# Nanobody variants against a putative TonB box-like protein

The nanobody covered a surface of its target, a putative TonB box-like protein, made up of a threonine- and glutamate-bearing loop, neighbouring strands with aromatic and charged side chains, and a methionine on a helix. All structures and binding effects described here were computed, and none was measured.

Target sequence: MFYRHYKGNDYYVLGVVKQGVNPEKAKGYLSATHTETGHVQPVFLYENGFHANIDDSLILYIDTQGNYWLRPEEMFFEYVEVDGQSVRRFTPFNPRTMGGN

Starting binder: QVQLQESGGGLVQAGGSLRLSCAASEHISSDYRLGWFRQAPGKEREFVAAINLRYRSTYYADSVKGRFTISRDNAKRTQYLQMSSLKPEDTAVYYCAAIKLLEDKNGYYFEYYWGQGTQVTVSS

Backbone model:
Amino acid sequence: MFYRHYKGNDYYVLGVVKQGVNPEKAKGYLSATHTETGHVQPVFLYENGFHANIDDSLILYIDTQGNYWLRPEEMFFEYVEVDGQSVRRFTPFNPRTMGGN
Amino acid sequence: QVQLQESGGGLVQAGGSLRLSCAASEHISSDYRLGWFRQAPGKEREFVAAINLRYRSTYYADSVKGRFTISRDNAKRTQYLQMSSLKPEDTAVYYCAAIKLLEDKNGYYFEYYWGQGTQVTVSS
Repeated sequence: MFYRHYKGNDYYVLGVVKQGVNPEKAKGYLSATHTETGHVQPVFLYENGFHANIDDSLILYIDTQGNYWLRPEEMFFEYVEVDGQSVRRFTPFNPRTMGGN
Repeated sequence: QVQLQESGGGLVQAGGSLRLSCAASEHISSDYRLGWFRQAPGKEREFVAAINLRYRSTYYADSVKGRFTISRDNAKRTQYLQMSSLKPEDTAVYYCAAIKLLEDKNGYYFEYYWGQGTQVTVSS
């Protein structure tokens, strides 16, 4: 699902990352950067989801430059104050309705 | 420009405890994550712990989880790393960091403000 950050950048959410890694079940991995630590870590691709060595529920998403990110789920869906207004940190959008034909 | 000063490093026996301190030269905005990193000889600098001041959330590397605790005293502009159950493999130079997550048209990037480091040596 596509999301627009309140500062204007667009992202695509791949899913929620689950705790616990069994390397025998992984079909591959990607490297993602944790927004709170700056640490680059593997996210393992399972048949039906994403797993990593994590303590928190994290959102896995990709920017327009092809970089993968991990952000705490609560933080991803929170509202932030911008110029006295409460707005979503990330707002879902449909790219067909946002133009770009 | 923010300057960070570590203190509290030293020599300690395995199983012991040590508390590192990091004082900031000026107020640090809640937009920063505050952290500790470490570097052992011949190894790359690795993440140890971080705290997000706005959310008061803490994050730890697996190797220190349950043994180390990061905390902050905003009035003193000082962050702490309480280290317990120390092991010889914890021997490293420990660096305090202020970490700002920035976003521009190209996505996210990090700005780091580093301390000079303090040596921690754990003997068996």

Numbering runs sequentially along each chain, without an antibody scheme. Every edit was made in the binder, and each variant was built on and compared with the best design so far, called the reference.

## 1. p.Ile28Pro

Binder Ile28, in CDR1, had no steady contact with the target. The variant was about level by the score, and the reference stayed. Proline made no steady contact either, although binder Tyr108 gained a hydrogen bond to target Tyr61.

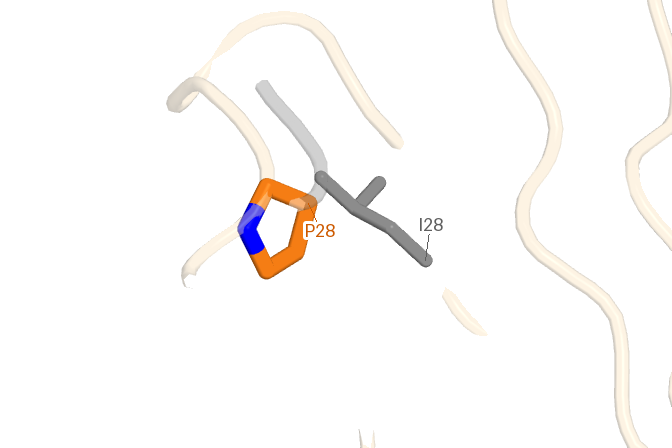
p.Ile28Pro, with the old side chain gray and the new one orange; target residues, blue in close-ups, are too distant to appear here. These views use one predicted model apiece and draw its polar contacts as dashes; the text counts only contacts that most of the models share.

## 2. p.Lys105Glu

In CDR3, Lys105 only grazed target Asn9. Reversing its charge brought no clear predicted change and was not kept. Glutamate grazed the same residue, suggesting that charge mattered little here. Elsewhere, binder Phe47 gained packing against target His39.

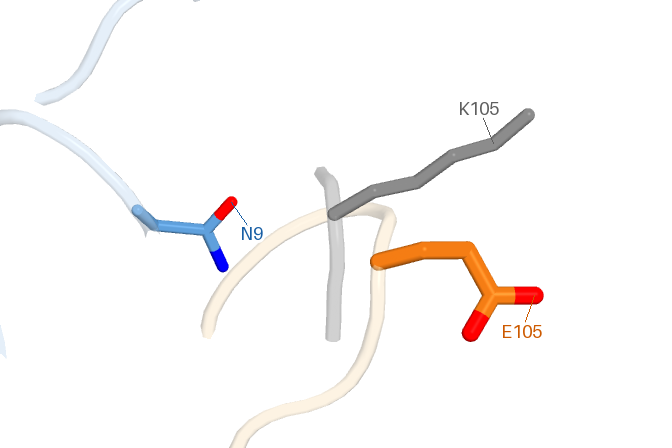
p.Lys105Glu beside target Asn9.

## 3. p.Arg33Gln

Arg33 of CDR1 lay against target Glu36, formed a salt bridge with it and hydrogen-bonded to the backbone of target Thr35. Glutamine gave a large predicted loss. The variant could not be placed reliably on the target, plausibly because a shorter, neutral side chain could not replace the charge pair.

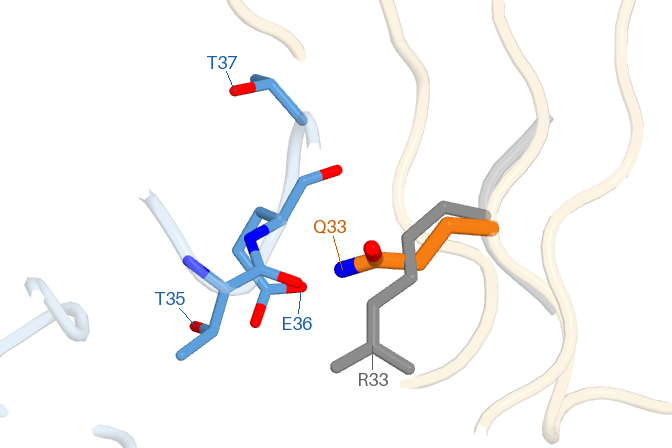
p.Arg33Gln, laid onto the reference pose, with target Thr35, Glu36 and Thr37.

## 4. p.Tyr109Ser

Tyr109, in CDR3, made no lasting target contact. The serine variant was superior by the score and became the reference. Ser109 also stayed off the target, but binder Phe47 now packed against target His39, and binder Asp62 met target Asn53 through packing and a hydrogen bond. Binder Glu103 lost its contacts with target Asn9 and Tyr11. The benefit was probably indirect, perhaps through a shift in the loop.

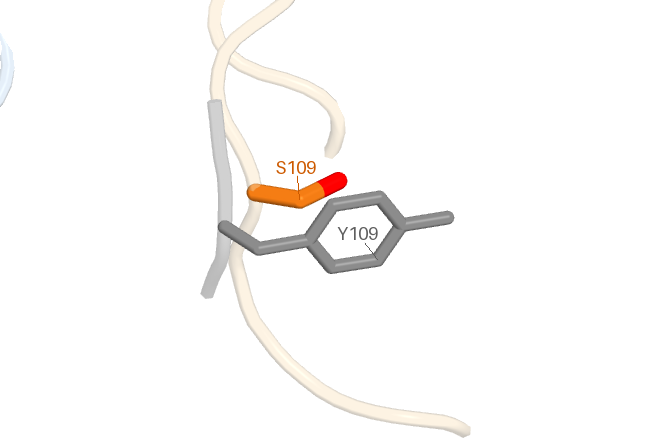
p.Tyr109Ser, with no target residue near enough to draw.

## 5. p.Tyr59His + p.Tyr112Arg

Tyr59 of CDR2 rested on target His34, Glu36 and Thr37, while Tyr112 of CDR3 brushed target Thr37 and Gly38. Together the edits were predicted to destabilize the complex. His59 made only glancing contacts, Arg112 hydrogen-bonded to the target Gly38 backbone, and binder Asp62 lost its hydrogen bond to target Asn53. Reduced packing at position 59 may have outweighed the new bond, though neither edit was isolated.

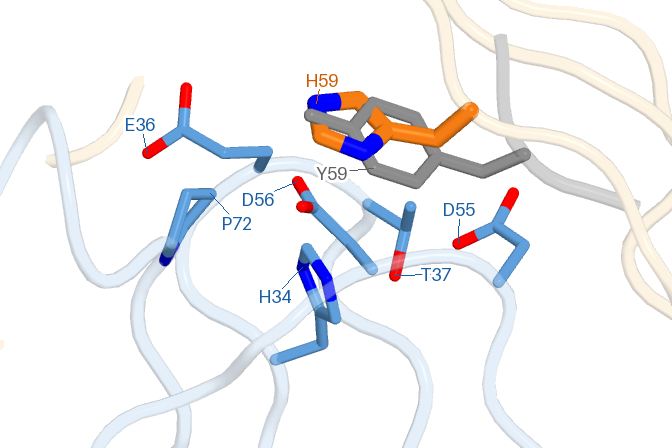
p.Tyr59His among target His34, Glu36, Thr37, Asp55, Asp56 and Pro72.

## 6. p.Tyr112Phe

This edit removed the hydroxyl from binder Tyr112, which lightly touched target Thr37 and Gly38. Predicted stability was essentially unchanged, so the reference stood. Phe112 brushed only Thr37, and the hydroxyl appeared dispensable in this setting.

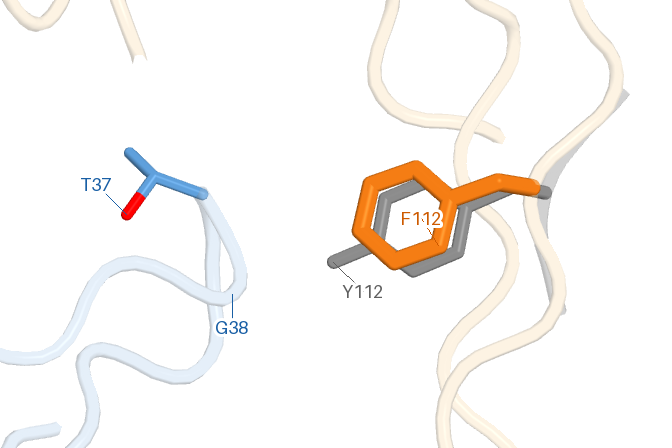
p.Tyr112Phe near target Thr37 and Gly38.

## 7. p.Phe110Tyr

Phe110 of CDR3 nestled against target Thr33, Thr35, Gly38 and Trp69. Tyrosine was far inferior by the score, and no trustworthy pose emerged. The added hydroxyl may have lacked room or a hydrogen-bonding partner in this snug site.

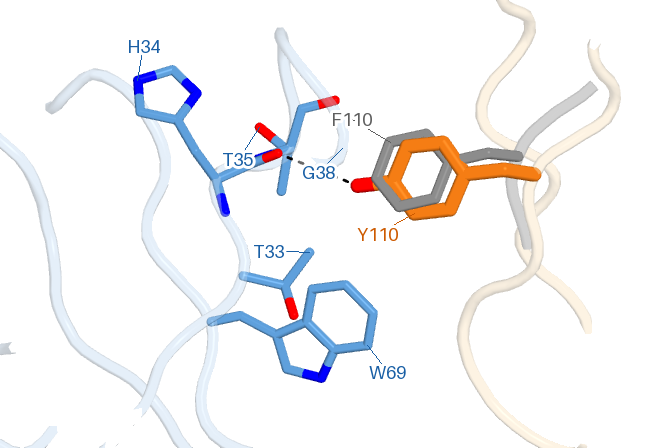
p.Phe110Tyr with target Thr33, His34, Thr35, Gly38 and Trp69.

## 8. p.Asp104Leu

Asp104, in CDR3, used its backbone to hydrogen-bond to target Asn9. A predicted loss followed the change to leucine. The bond survived, so the contacts did not explain the result; a hydrophobic side chain may have been poorly suited to a spot with nothing to pack against.

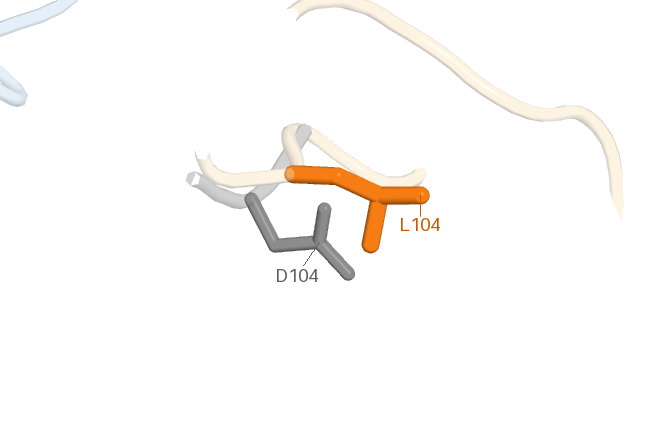
p.Asp104Leu, with the old binder laid onto the new pose and no target residue close enough to draw.

## 9. p.Ile99Val

Ile99 of CDR3 just reached target Glu36 and Thr37. Shortening it by one carbon was predicted to destabilize the complex. The pose was uncertain, leaving only the conjecture that isoleucine filled useful space beside the target loop or supported CDR3.

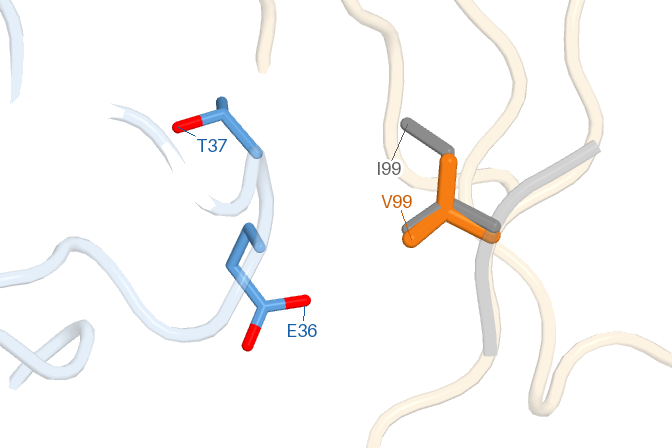
p.Ile99Val next to target Glu36 and Thr37.

## 10. p.Tyr108His + p.Phe110Leu

In CDR3, Tyr108 packed against target Tyr11, Tyr61 and Trp69 and hydrogen-bonded to Tyr61 and Arg71. Binder Phe110 contacted target Thr33, Thr35, Gly38 and Trp69. The pair produced a predicted gain and was carried forward.

His108 kept the tyrosine's contacts and added a hydrogen bond to target Tyr11, while Leu110 retained only target Gly38 and Trp69. Binder Arg33 and Tyr112 gained bonds to the backbones of target Thr35 and Gly38, respectively, and binder Ala50 met target Thr37. Arg33 no longer sat near the like-charged target Arg71, though binder Asp62 lost its bond to target Asn53. Smaller side chains may have let the binder seat better, but neither edit could be credited alone.

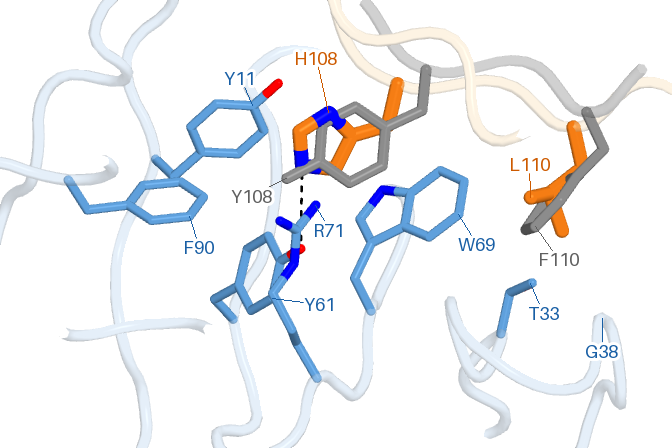
p.Tyr108His + p.Phe110Leu with target Tyr11, Thr33, Gly38, Tyr61, Trp69, Arg71 and Phe90.

## 11. p.Ala50His

Ala50 of CDR2 sat against target Thr37. Histidine proved inferior by the score. It packed against target Glu36 and Thr37 and bonded to the Glu36 backbone, but binder Arg33, Tyr59 and Leu110 lost contacts with target Thr35, Glu36 and Trp69, respectively. The ring's bulk probably displaced the surrounding interface.

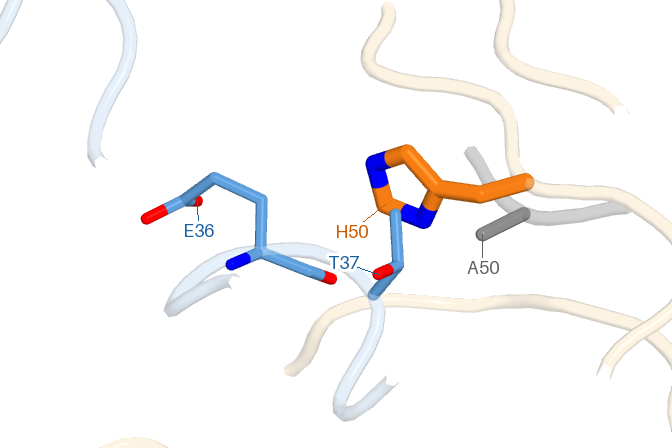
p.Ala50His against target Glu36 and Thr37.

## 12. p.Asn52Lys

Asn52, in CDR2, hydrogen-bonded to target Glu36. Lysine brought a predicted loss. It packed against Glu36 and formed a salt bridge, yet binder Tyr55 lost its packing with target Met75 and Glu78 and its bond to Arg89. Accommodating the longer side chain seemed to cost more than the charge pair returned.

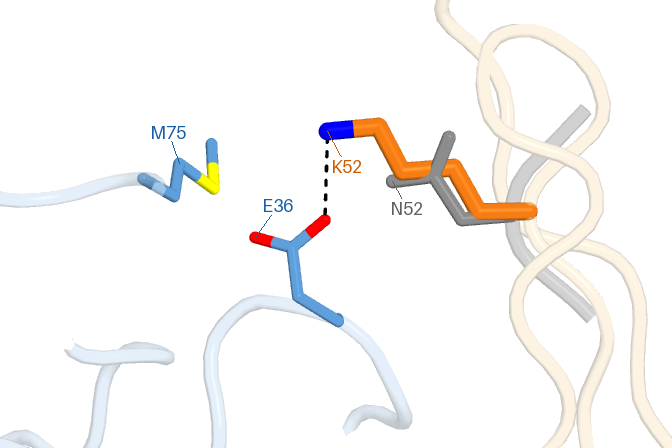
p.Asn52Lys with target Glu36 and Met75.

## 13. p.Asp104Ser + p.Tyr112Phe

The backbone of binder Asp104 bonded to target Asn9, and binder Tyr112 now packed against target Gly38 and bonded to its backbone. This variant was predicted to stabilize the complex and became the reference. Ser104 merely skimmed target Lys7 and Asn9, and Phe112 kept only the packing, so the contacts offered no explanation. The neutral result of variant 6 pointed toward serine, although that comparison used an earlier reference.

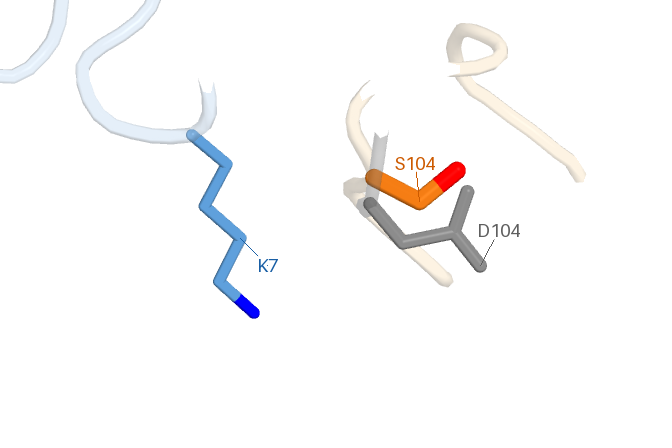
p.Asp104Ser beside target Lys7.

## 14. p.Glu103Thr + p.Asn106Leu

Glu103 of CDR3 formed salt bridges with target Arg71 and Arg89, packed against and hydrogen-bonded to His5, and bonded through its own backbone to Lys7. Binder Asn106 grazed target Asn9 and Gln65. By the score, the variant was inferior.

Thr103 packed against target His5 and Lys7, and Leu106 against target Gln65. Binder Ser104 gained a backbone bond to target Asn9, while binder His108 lost one to target Tyr11. Losing the salt bridges was the likeliest cause, though the edits were not separated.

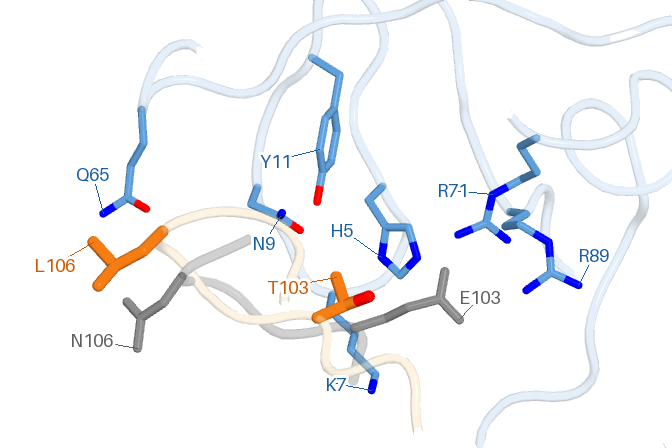
p.Glu103Thr + p.Asn106Leu with target His5, Lys7, Asn9, Tyr11, Gln65, Arg71 and Arg89.

## 15. p.Leu110Ile

Binder Leu110 lay against target Gly38 and Trp69. Isoleucine yielded a predicted gain and entered the reference. It kept both partners, while binder Ile99 gained packing with target Thr37 and binder His108 lost its backbone bond to target Tyr11. Since the two side chains are isomers, the advantage probably came from shape.

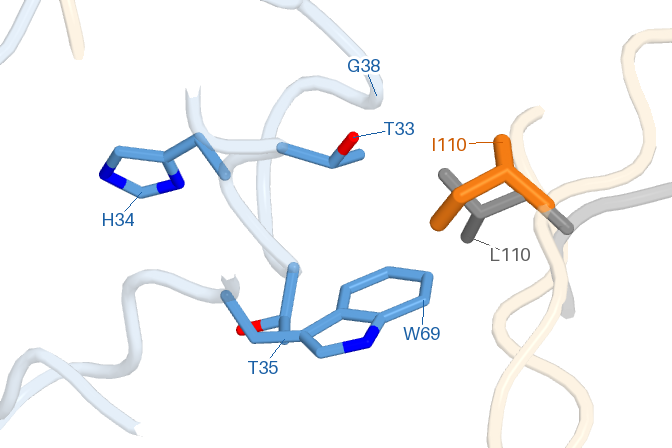
p.Leu110Ile among target Thr33, His34, Thr35, Gly38 and Trp69.

## 16. p.Tyr59Ser + p.Leu101Tyr

Binder Tyr59 covered target His34, Glu36, Thr37 and Pro72, and Leu101 of CDR3 rested on target Thr35. The combination was predicted to destabilize the complex greatly.

Ser59 scarcely reached target Thr37 and Asp55. Tyr101 kept the Thr35 contact and added packing and a hydrogen bond with target Arg71. Binder Glu103 lost its bonds to target Arg71 and His5, gaining contacts with Lys7 and Asn9. Binder Arg33 lost its bond to target Thr35, and binder Arg54 approached the like-charged target Arg89. Both lost aromatic packing and competition for Arg71 could have contributed.

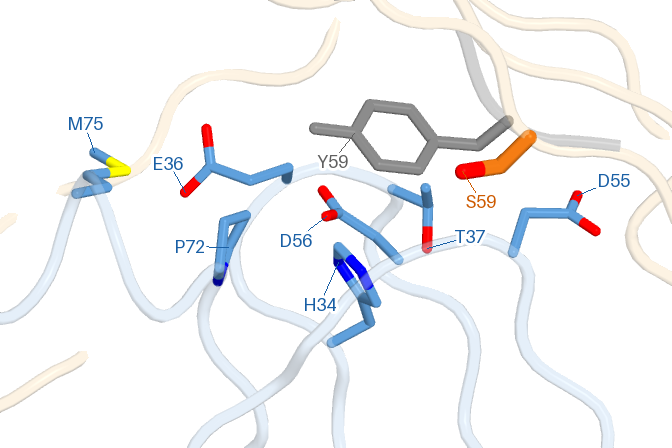
p.Tyr59Ser with target His34, Glu36, Thr37, Asp55, Asp56, Pro72 and Met75.

## 17. p.Asn52Thr + p.Ile99Val

Binder Asn52 hydrogen-bonded to target Glu36, and binder Ile99 packed against target Thr37. The result was a predicted loss. Thr52 touched Glu36 without bonding, and Val99 only brushed target Thr37 and Gly38. Binder Arg33 and Tyr55 lost bonds to target Thr35 and Arg89, respectively. Binder Arg54 paired with target Glu78 but neared Arg89, and binder Ile110 reached target Thr33. Valine had been unfavorable in variant 9, so threonine's share remained unclear.

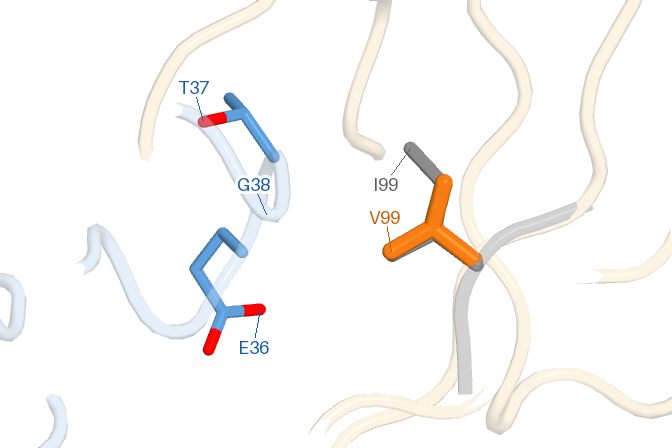
p.Ile99Val near target Glu36, Thr37 and Gly38.

## 18. p.Ser104Asp + p.Ile110Leu

These edits restored earlier residues where binder Ser104 skimmed target Lys7 and Asn9 and binder Ile110 contacted target Gly38 and Trp69. The variant was far inferior by the score. Asp104 regained its backbone bond to Asn9 and Leu110 kept both partners, but binder Ile99 lost its packing with target Thr37. The loss seemed larger than undoing variant 15 alone would give, suggesting that serine also mattered.

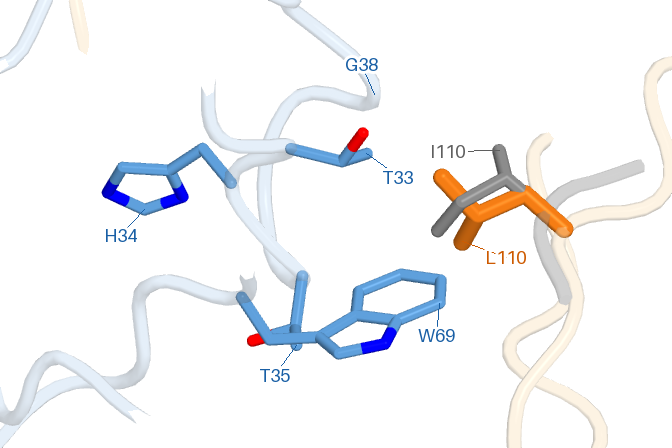
p.Ile110Leu with target Thr33, His34, Thr35, Gly38 and Trp69.

## The resulting design

Variant 15 was the best overall, a large predicted gain over the start with a confidently modelled interface. It carried p.Asp104Ser + p.Tyr108His + p.Tyr109Ser + p.Phe110Ile + p.Tyr112Phe, all in CDR3.

Final binder: QVQLQESGGGLVQAGGSLRLSCAASEHISSDYRLGWFRQAPGKEREFVAAINLRYRSTYYADSVKGRFTISRDNAKRTQYLQMSSLKPEDTAVYYCAAIKLLESKNGHSIEFYWGQGTQVTVSS

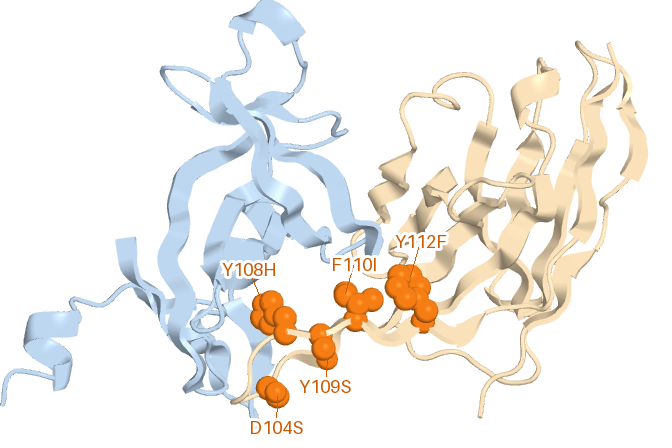
The whole final complex, with the target pale blue, the binder pale orange and side chains that differ from the start as orange spheres.

## What this target wants from a binder

The predictions favored a close fit around the target loop from Thr35 to Thr37. Positively charged binder Arg33 and the short amide of Asn52 engaged target Glu36, while binder Phe47, Tyr59, Ile99, Leu101 and a small Ala50 supplied packing. Binder Tyr55 extended the interface to target Met75, Glu78 and Arg89, and framework Lys65 paired with target Asp55.

In CDR3, they favored an acid at 103 facing target Arg71 and Arg89, a hydrogen-bonding ring at 108 among target Tyr11, Tyr61 and Trp69, and nonpolar isoleucine at 110 against target Gly38 and Trp69. Serine suited 104 and 109 despite little direct contact, and 112 needed no hydroxyl.

They disfavored neutralizing binder Arg33, adding bulk at 50 or 52, shortening Ile99, and placing leucine at 104 or tyrosine at 110. Replacing Tyr59 or Glu103 also looked costly, though only in paired edits. A new hydrogen bond or salt bridge repeatedly failed to bring a predicted gain when it came at the expense of neighbouring contacts.